Side-chain replacements in a nanobody directed at a FeoA family protein

The surface covered by the binder in this study was a patch of beta strands, with adjoining helices and loops, on a FeoA family protein from Bacillota. FeoA proteins are small proteins associated with bacterial uptake of ferrous iron. The binder was a nanobody (VHH), with binding loops CDR1, CDR2 and CDR3. All structures and all effects on binding were computed predictions, and none was measured.

Target sequence: MFMSELKRGDRATVKHIASELIRAQAIRFGISEGSEVSVEEVLPAGPVILRRGTMQYAIGRNLAQQIQVESRMREKKHA

Starting nanobody: QVQLVESGGALVQPGGSLRLSCAASGFTFGTYYERWYRQAPGKEREWVAGIYSPGGLTKYEDSVKGRFTISRDDARNTVYLQMNSLKPEDTAVYYCAKVYWSEDWPAKTYWGQGTQVTVSS

A model of the two together, with the target as the first chain:
């Protein structure tokens, strides 16, 4: 599935990042293939907000559609 | 370069009200998602409220829903958090956060320095 399909509170593992440029930049934020991420928020017609510890990143909708993920678990909602 | 400055934190009695402000400075274009977080002593920073600039969509953490209102003044590039019916458990340092985003890059979240809110009898 793609990152753009995740919901608030989802946990997922990054499986594939299609763009070399995005992959290189994501590594600088500690996000690479195999990384676990939590979805802080998914805004309608807007970015996916990821959370890793105290760090938060916005991924534009178009870019999130290029990032393949595997959903680990859907628990009760995270804020 | 965007800078965020929170203000309005104070000591208030339970049941009181405060309005926090988060003024942003710097040239900005595009779309922002603005949020308030809080961190109580010994606890992790937690999300409180958010406002998404297109259309003004607002969201709240359940424990503040109906008591807190987030709003934005686009002309002043300022976000507010109106806090009513304050309780001792609302005591925390309140931080604003602002993120803008692009199609080309993961976007950085900007944080303010925090403003102390203390609710004590």
């Amino acid at each position: 599935m793609f990152m753009s399909e995740l919901k608030r509170g989802d946990r997922a593992t990054v499986k594939h990042i299609a763009s070399e440029l995005i992959r290189a930049q994501a590594i600088r934020f500690g996000i690479s293939e195999g990384s676990e991420v939590s979805v802080e928020e998914v805004l309608p017609a807007g970015p996916v907000i990821l959370r890793r510890g105290t760090m938060q990143y916005a991924i534009g909708r178009n870019l999130a559609q290029q990032i393949q993920v595997e959903s680990r678990m859907r628990e009760k909602k995270h804020a | 370069q965007v800078q965020l400055v929170e203000s309005g934190g104070a000591l208030v009695q339970p049941g009181g009200s405060l309005r926090l402000s988060c003024a942003a400075s710097g040239f900005t274009f595009g779309t922002y998602y603005e949020r308030w977080y809080r961190q109580a002593p010994g606890k992790e920073r937690e999300w409180v409220a958010g406002i998404y600039s297109p259309g003004g969509l607002t969201k709240y953490e359940d424990s503040v829903k109906g008591r807190f209102t987030i709003s934005r003044d686009d002309a002043r590039n300022t976000v507010y958090l109106q806090m009513n019916s304050l309780k001792p458990e609302d005591t925390a340092v309140y931080y604003c956060a602002k993120v803008y985003w692009s199609e080309d890059w993961p976007a950085k979240t900007y944080w303010g320095q925090g403003t102390q809110v203390t609710v004590s009898s």

Residues are numbered sequentially along each chain, without an antibody numbering scheme, and belong to the binder unless assigned to the target. Each candidate was built on the best design so far and compared with it. At the outset this was the starting nanobody, which could not be placed reliably on the target.

E103->P + W105->S, in CDR3, was predicted to be a setback. The pair exchanged an acidic side chain for a rigid proline and a large aromatic one for a small hydroxyl. The binder's position was uncertain both before and after, so contacts could not explain the result, and the starting design was retained.

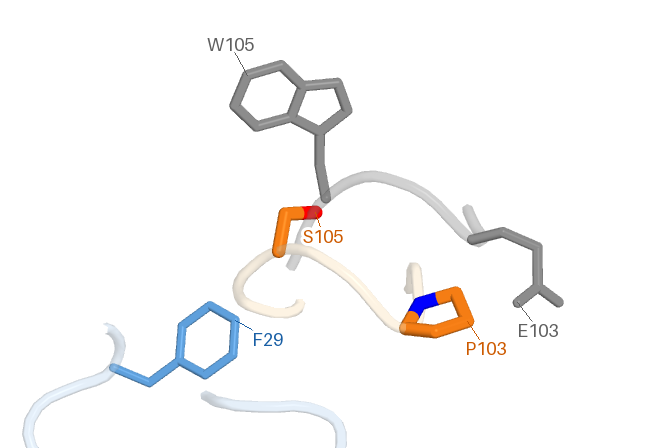
E103->P + W105->S near target F29, with the old binder laid onto the new pose, old side chains in gray, new ones in orange and target residues in blue. The close-ups each come from a single predicted structure, whose polar contacts are dashed; the description keeps to bonds found in a majority of the models.

Swapping in P106->I + A107->S, also in CDR3, gave a stronger predicted binder. A defined pose emerged, in which I106 lay against target Q25, A26, F29, I59 and L63 and hydrogen-bonded through its backbone to target Q25. S107 paired backbone to backbone with A58 in a target strand. Isoleucine plausibly suited this largely hydrophobic patch, and removing proline may have let the loop extend along the strand, although the two contributions could not be separated. Both replacements were carried forward.

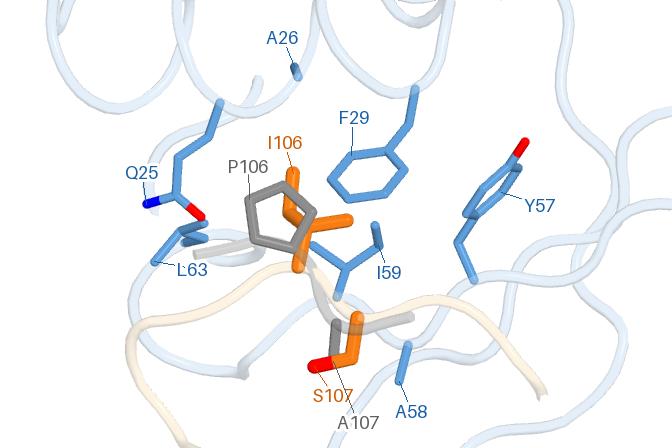
P106->I + A107->S with target Q25, A26, F29, A58, I59 and L63.

Under the W101->F + E103->P variant, the modelled interaction was favoured. In CDR3, W101 had rested on target G46 and P47, whereas the smaller F101 touched only the proline. P103 kept the glutamate's backbone hydrogen bonds with target R61 and N62 and its packing against the latter, and added a backbone bond with target L63. Proline may have held the loop in a shape suited to the start of this target helix, though neither replacement could be credited alone. Both were kept.

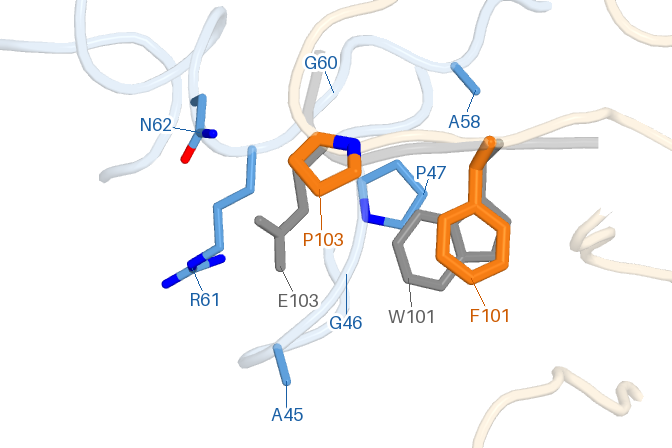
W101->F + E103->P with target G46, P47, R61 and N62.

Once W105->T was made in CDR3, the binder was predicted to grip the target far more tightly than the best design so far. Threonine gave up the tryptophan's contact with target Q25 but preserved the backbone hydrogen bond with target G60, and neighbouring D104 now settled against target N62. A compact, beta-branched residue may have seated the loop better. Small size was not evidently sufficient, since serine here had been part of an unfavourable pair in the starting design. T105 joined F101, P103, I106 and S107 in the best design so far.

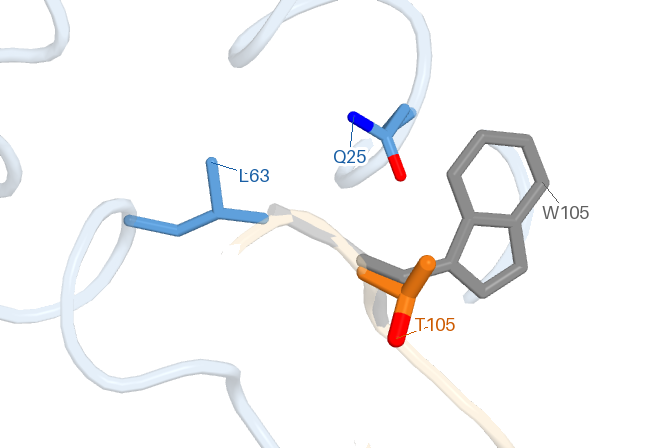
W105->T with target Q25 and L63.

Y52->W, in CDR2, was likely a wash for predicted binding. Tyrosine had leaned on target L43, and the larger ring also reached P44 in the adjoining target loop. Elsewhere, K59 lost its salt bridge with target E41, and P103 its backbone bond with target L63. The added packing and the polar losses may have roughly cancelled, and Y52 was retained.

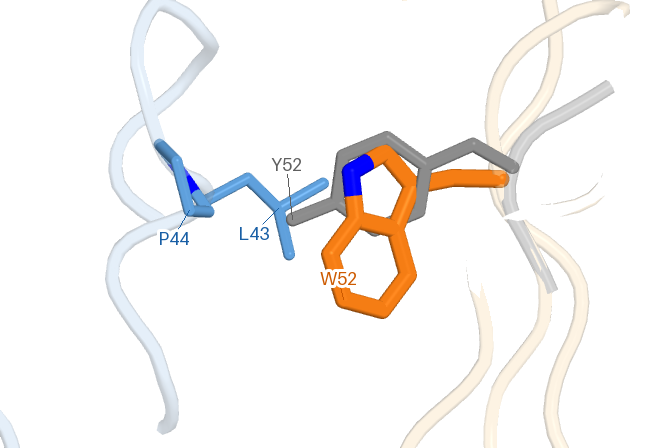
Y52->W with target L43 and P44.

Introducing R35->L + F101->V left a much weaker predicted binder. R35, in CDR1, had formed a salt bridge with target E41 and a hydrogen bond to target Q56, whereas leucine only grazed target I49. V101 no longer reached target P47. Framework W47 gained contact with target R8, but Y33 lost its hold on target E41 and D104 its packing against target N62. Both shorter side chains surrendered contacts, so either could have contributed, and the candidate was dropped.

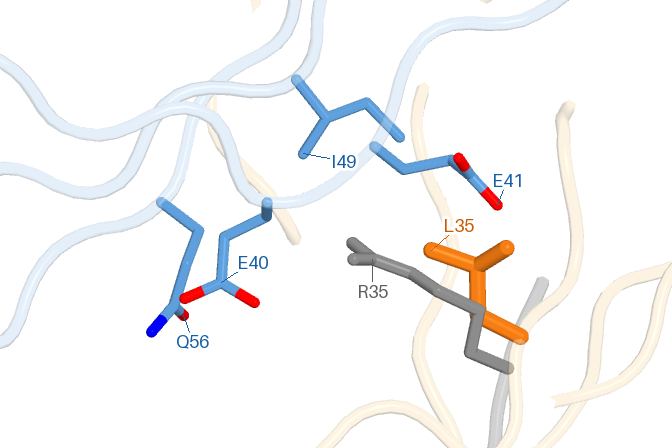
R35->L with target E40, E41, I49 and Q56.

With F101->W + S107->A, which restored two starting residues, the computed interaction was strongly disfavoured. W101 again covered target G46 and P47, and A107 kept the backbone pairing with target A58. The losses lay elsewhere, in the R35 salt bridge with target E41, the P103 bond with target L63 and the packing of D104 against target N62. The bulkier ring or the missing hydroxyl may have shifted the binder's seating, and neither change was kept.

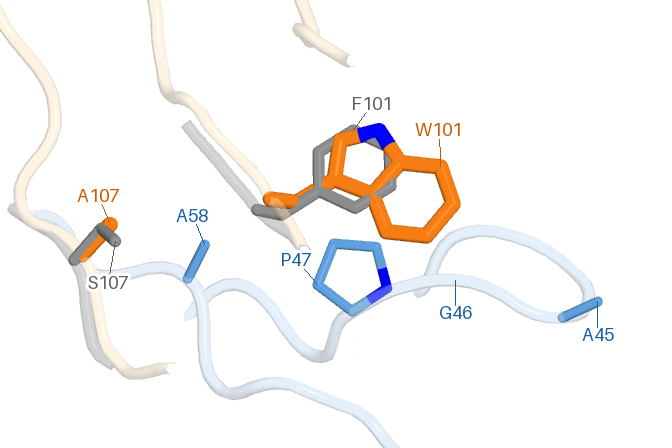
F101->W + S107->A with target A45, G46, P47 and A58.

After S107->G + K108->P in CDR3, the binder was expected to hold the target more loosely than the best design so far. Glycine maintained the backbone bond with target A58, but P108 lay against target F29, whereas lysine had lain along target Y57. The R35 salt bridge with target E41 also disappeared. Glycine and proline both tend to be poor strand formers, which may have mattered in a segment paired with a target strand. The pair was set aside.

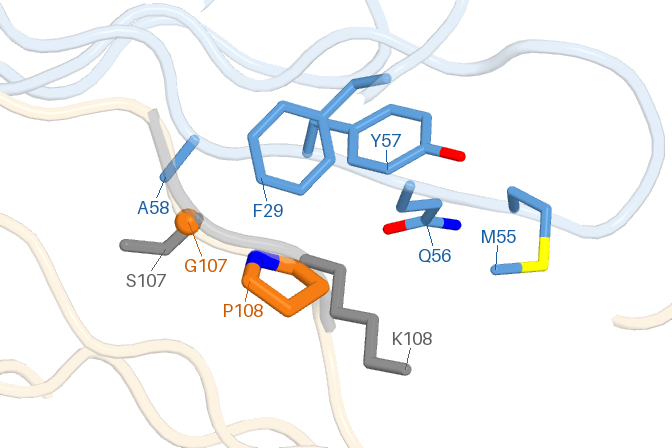
S107->G + K108->P with target F29, Q56, Y57 and A58.

R35->K + P103->Y was predicted to be a large setback. Lysine reproduced the arginine's bonds with target E41 and Q56. Tyrosine lay against target R61 and N62, but lacked the proline's backbone bonds with target R61 and L63, while D104 lost its backbone bond to target Q25 and its packing against target N62. These changes pointed toward a disturbed CDR3, although a cost from lysine could not be excluded. R35 and P103 stayed.

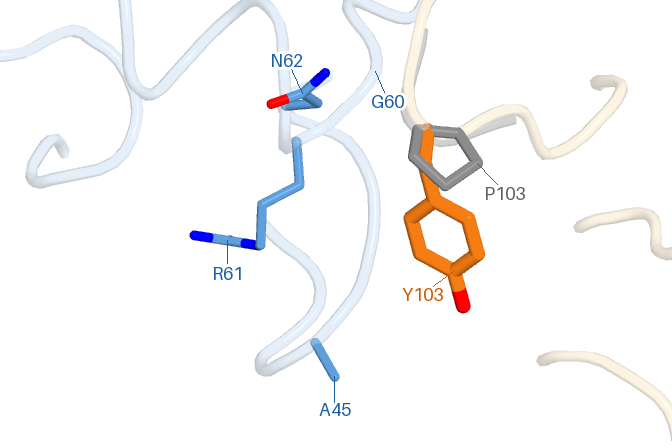
P103->Y with target A45, G60, R61 and N62.

Swapping in P54->V + V99->I made the binder much weaker in the prediction. Position 54, in CDR2, had no persistent target contact with either residue, and position 99, in CDR3, touched target A58 with both. Nevertheless, Y33 and R35 lost their interactions with target E41. The local contacts did not explain this, though a change in CDR2 shape or extra bulk at position 99 might have displaced CDR1. The candidate was discarded.

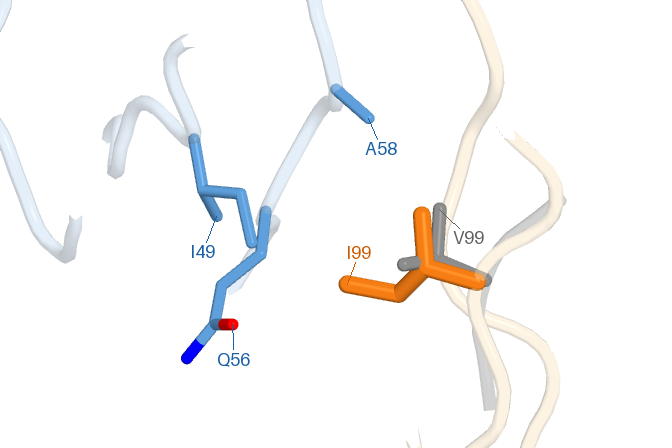
V99->I with target I49, Q56 and A58.

Under the Y33->K + Y100->P variant, modelled binding was heavily disfavoured. Y33, in CDR1, had hydrogen-bonded to target E41 and packed against target E41, L43 and I49. Lysine, despite its complementary charge, scarcely reached that glutamate. Position 100, in CDR3, made only glancing contact before and after. R35 lost its bonds with target E41 and Q56, and framework Y37 its bond to target Q56. Removal of the ring, a backbone constraint from proline, or both may have unsettled this polar network, and neither replacement was adopted.

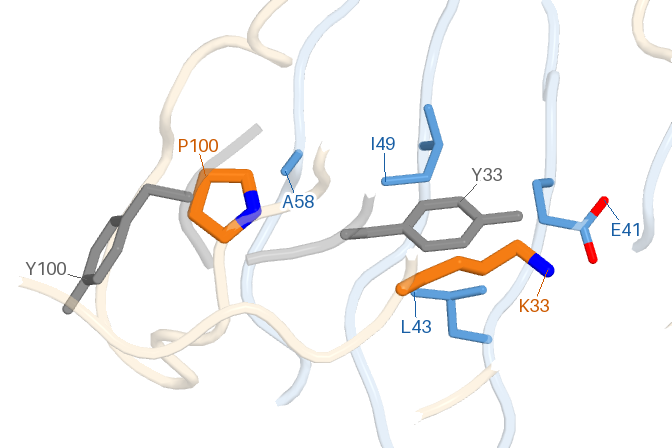
Y33->K + Y100->P with target E41, L43, I49 and A58.

Once T109->Q was made in CDR3, the predicted grip was far looser than that of the best design so far. Both residues packed against target Q56 and paired with its backbone, but threonine made a further hydrogen bond to that backbone, whereas glutamine bonded to the side chain. R35 and Y37 lost their own bonds to target Q56, and Y37 also released target E40. The longer amide may have competed with these partners, at a cost that new contact between K108 and target M55 did not offset. T109 was retained.

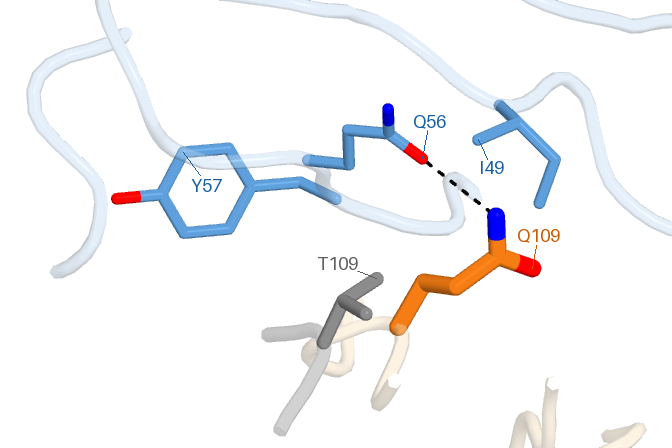
T109->Q with target I49, Q56 and Y57.

V99->Q + I106->W was likely a major setback for computed binding. Q99 still touched target A58. W106 kept the isoleucine's packing partners, hydrogen-bonded to target Q25 and extended to target I31 and I67, while F101 gained contact with target L43. However, Y33 and R35 lost their bonds with target E41, as did P103 with target L63. An oversized ring may have levered the binder out of position, or a polar glutamine may have been poorly accommodated. The pair was not kept.

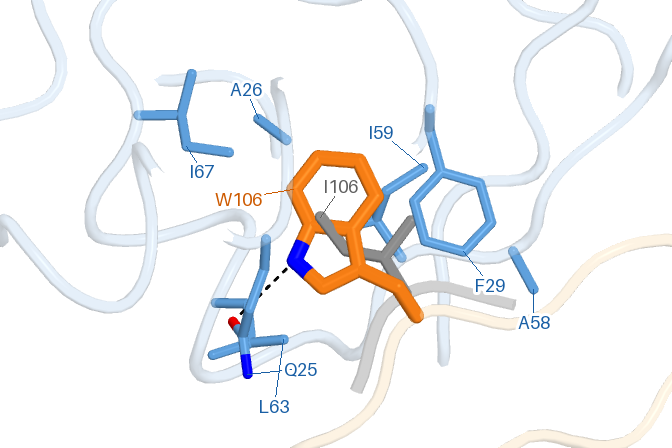
I106->W with target Q25, A26, F29, I59, L63 and I67.

Introducing R35->L + T109->L produced a far weaker predicted binder. L35 made no lasting target contact, and L109 rested on target Q56 and Y57 without the threonine's hydrogen bonds. K108 gained contact with target M55, but Y33 no longer bonded to target E41, nor Y37 to target E40 and Q56. Leucine side chains offer neither charge nor hydrogen bonds, which probably made them a poor match for this polar surface. The candidate was dropped.

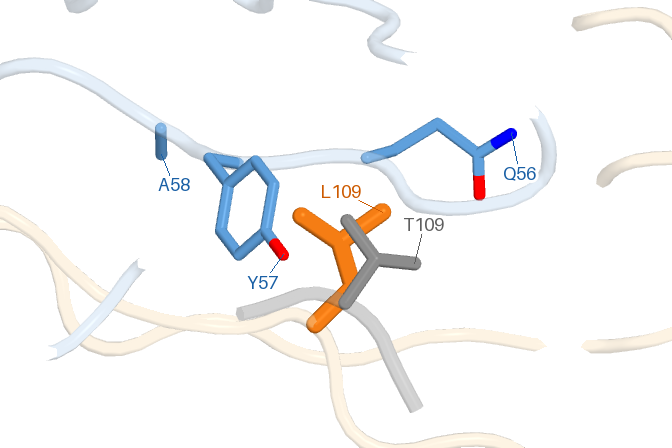
T109->L with target Q56, Y57 and A58.

With P103->K + S107->V, interaction with the target was predicted to be strongly disfavoured. K103 kept the backbone bonds with target R61 and N62 but lost that with target L63, and V107 still paired with target A58. F101 gained contact with target L43, while Y33 and R35 lost their bonds with target E41, and D104 its backbone bond to target Q25. Lost rigidity, a positive charge near target R61 or added bulk at position 107 could each have contributed. Neither replacement was carried forward.

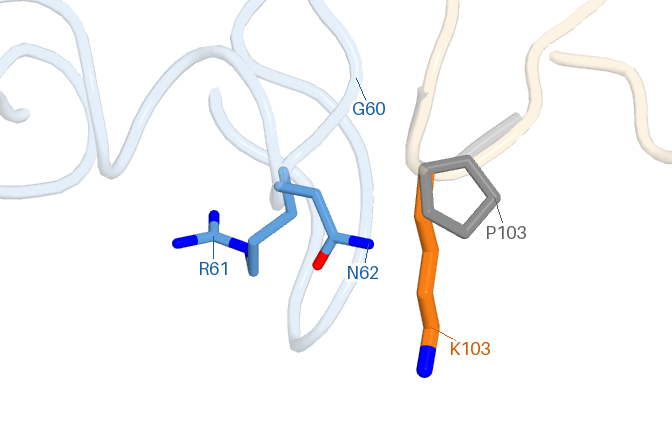
P103->K with target G60, R61 and N62.

After F101->Y, the binder was expected to grip more loosely than the best design so far. The added hydroxyl extended contact from target P47 to target G46 and G60. Y33 gained packing against target P47 and R35 against target I49, but both lost their interactions with target E41. This single replacement suggested that even a small extension of the ring could shift CDR1, trading polar bonds for less useful packing. F101 stayed.

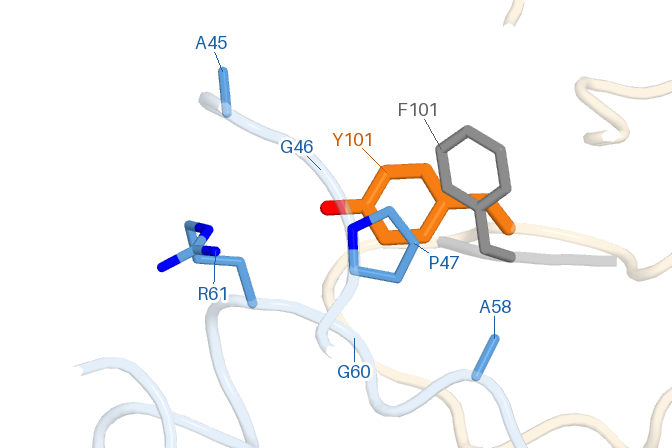
F101->Y with target G46, P47 and G60.

Y33->L + R35->N, both in CDR1, was modelled as a large setback. Of the tyrosine's partners, leucine kept only target L43, and asparagine made no stable contact in place of the arginine's bonds with target E41 and Q56. Y37 lost its bond to target E40, P103 its bond with target R61, and D104 its packing against target N62. The new side chains probably lacked the reach and chemistry to engage the target glutamate, and the pair was set aside.

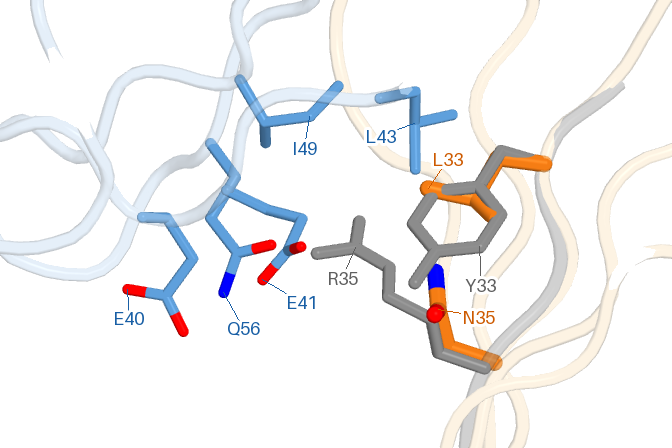
Y33->L + R35->N with target E40, E41, L43, I49 and Q56.

Swapping in Y33->P left the binder with much weaker predicted binding. Proline touched target L43 and P47 but gave up the tyrosine's contacts with target E41 and I49. Although R35 now packed against target I49, K59 lost its salt bridge with target E41, P103 its bond with target R61, and D104 its packing against target N62. The missing phenol and the constrained backbone were both plausible causes, and Y33 was retained.

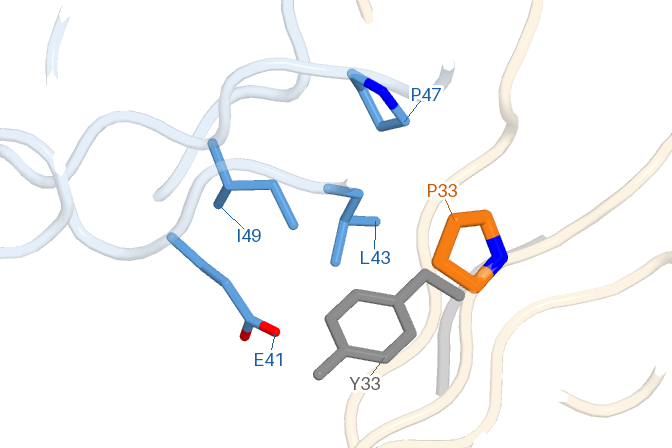
Y33->P with target E41, L43, P47 and I49.

The best design overall carried W101->F + E103->P + W105->T + P106->I + A107->S, all in CDR3. It was predicted to bind far better than the starting nanobody, and its interface was modelled with confidence.

Final sequence: QVQLVESGGALVQPGGSLRLSCAASGFTFGTYYERWYRQAPGKEREWVAGIYSPGGLTKYEDSVKGRFTISRDDARNTVYLQMNSLKPEDTAVYYCAKVYFSPDTISKTYWGQGTQVTVSS

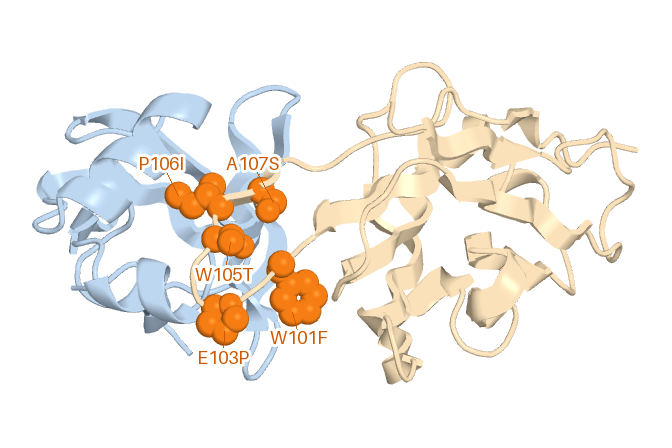
The whole final complex, with the target in pale blue, the binder in pale orange and the side chains that differ from the start as orange spheres.

Taken together, the predictions favoured a CDR3 whose backbone followed the target strand into the adjoining helix, with T109 bonded to target Q56, S107 to target A58, T105 to target G60, and P103 to target R61, N62 and L63. Compact side chains suited these positions, most clearly threonine at 105 and 109, where single replacements were compared. Moderately sized hydrophobic residues supplied packing, with I106 on the patch around target F29 and I59, F101 on target P47 and V99 on target A58. The preferences at 99, 103, 106 and 107 rested on paired replacements and were less certain.

The predictions also favoured an intact polar network around target E40, E41 and Q56, served by tyrosines at 33 and 37 and long, positively charged side chains at 35 and 59. Position 52 accepted either tyrosine or tryptophan. The computed outcomes argued against removing the tyrosine at 33, placing a short or nonpolar residue at 35, putting glycine and proline at 107 and 108, and enlarging the side chains at 101, 105, 106 or 109. Larger residues often touched more of the target, but predicted binding never improved when that came at the expense of bonds to target E41 or Q56.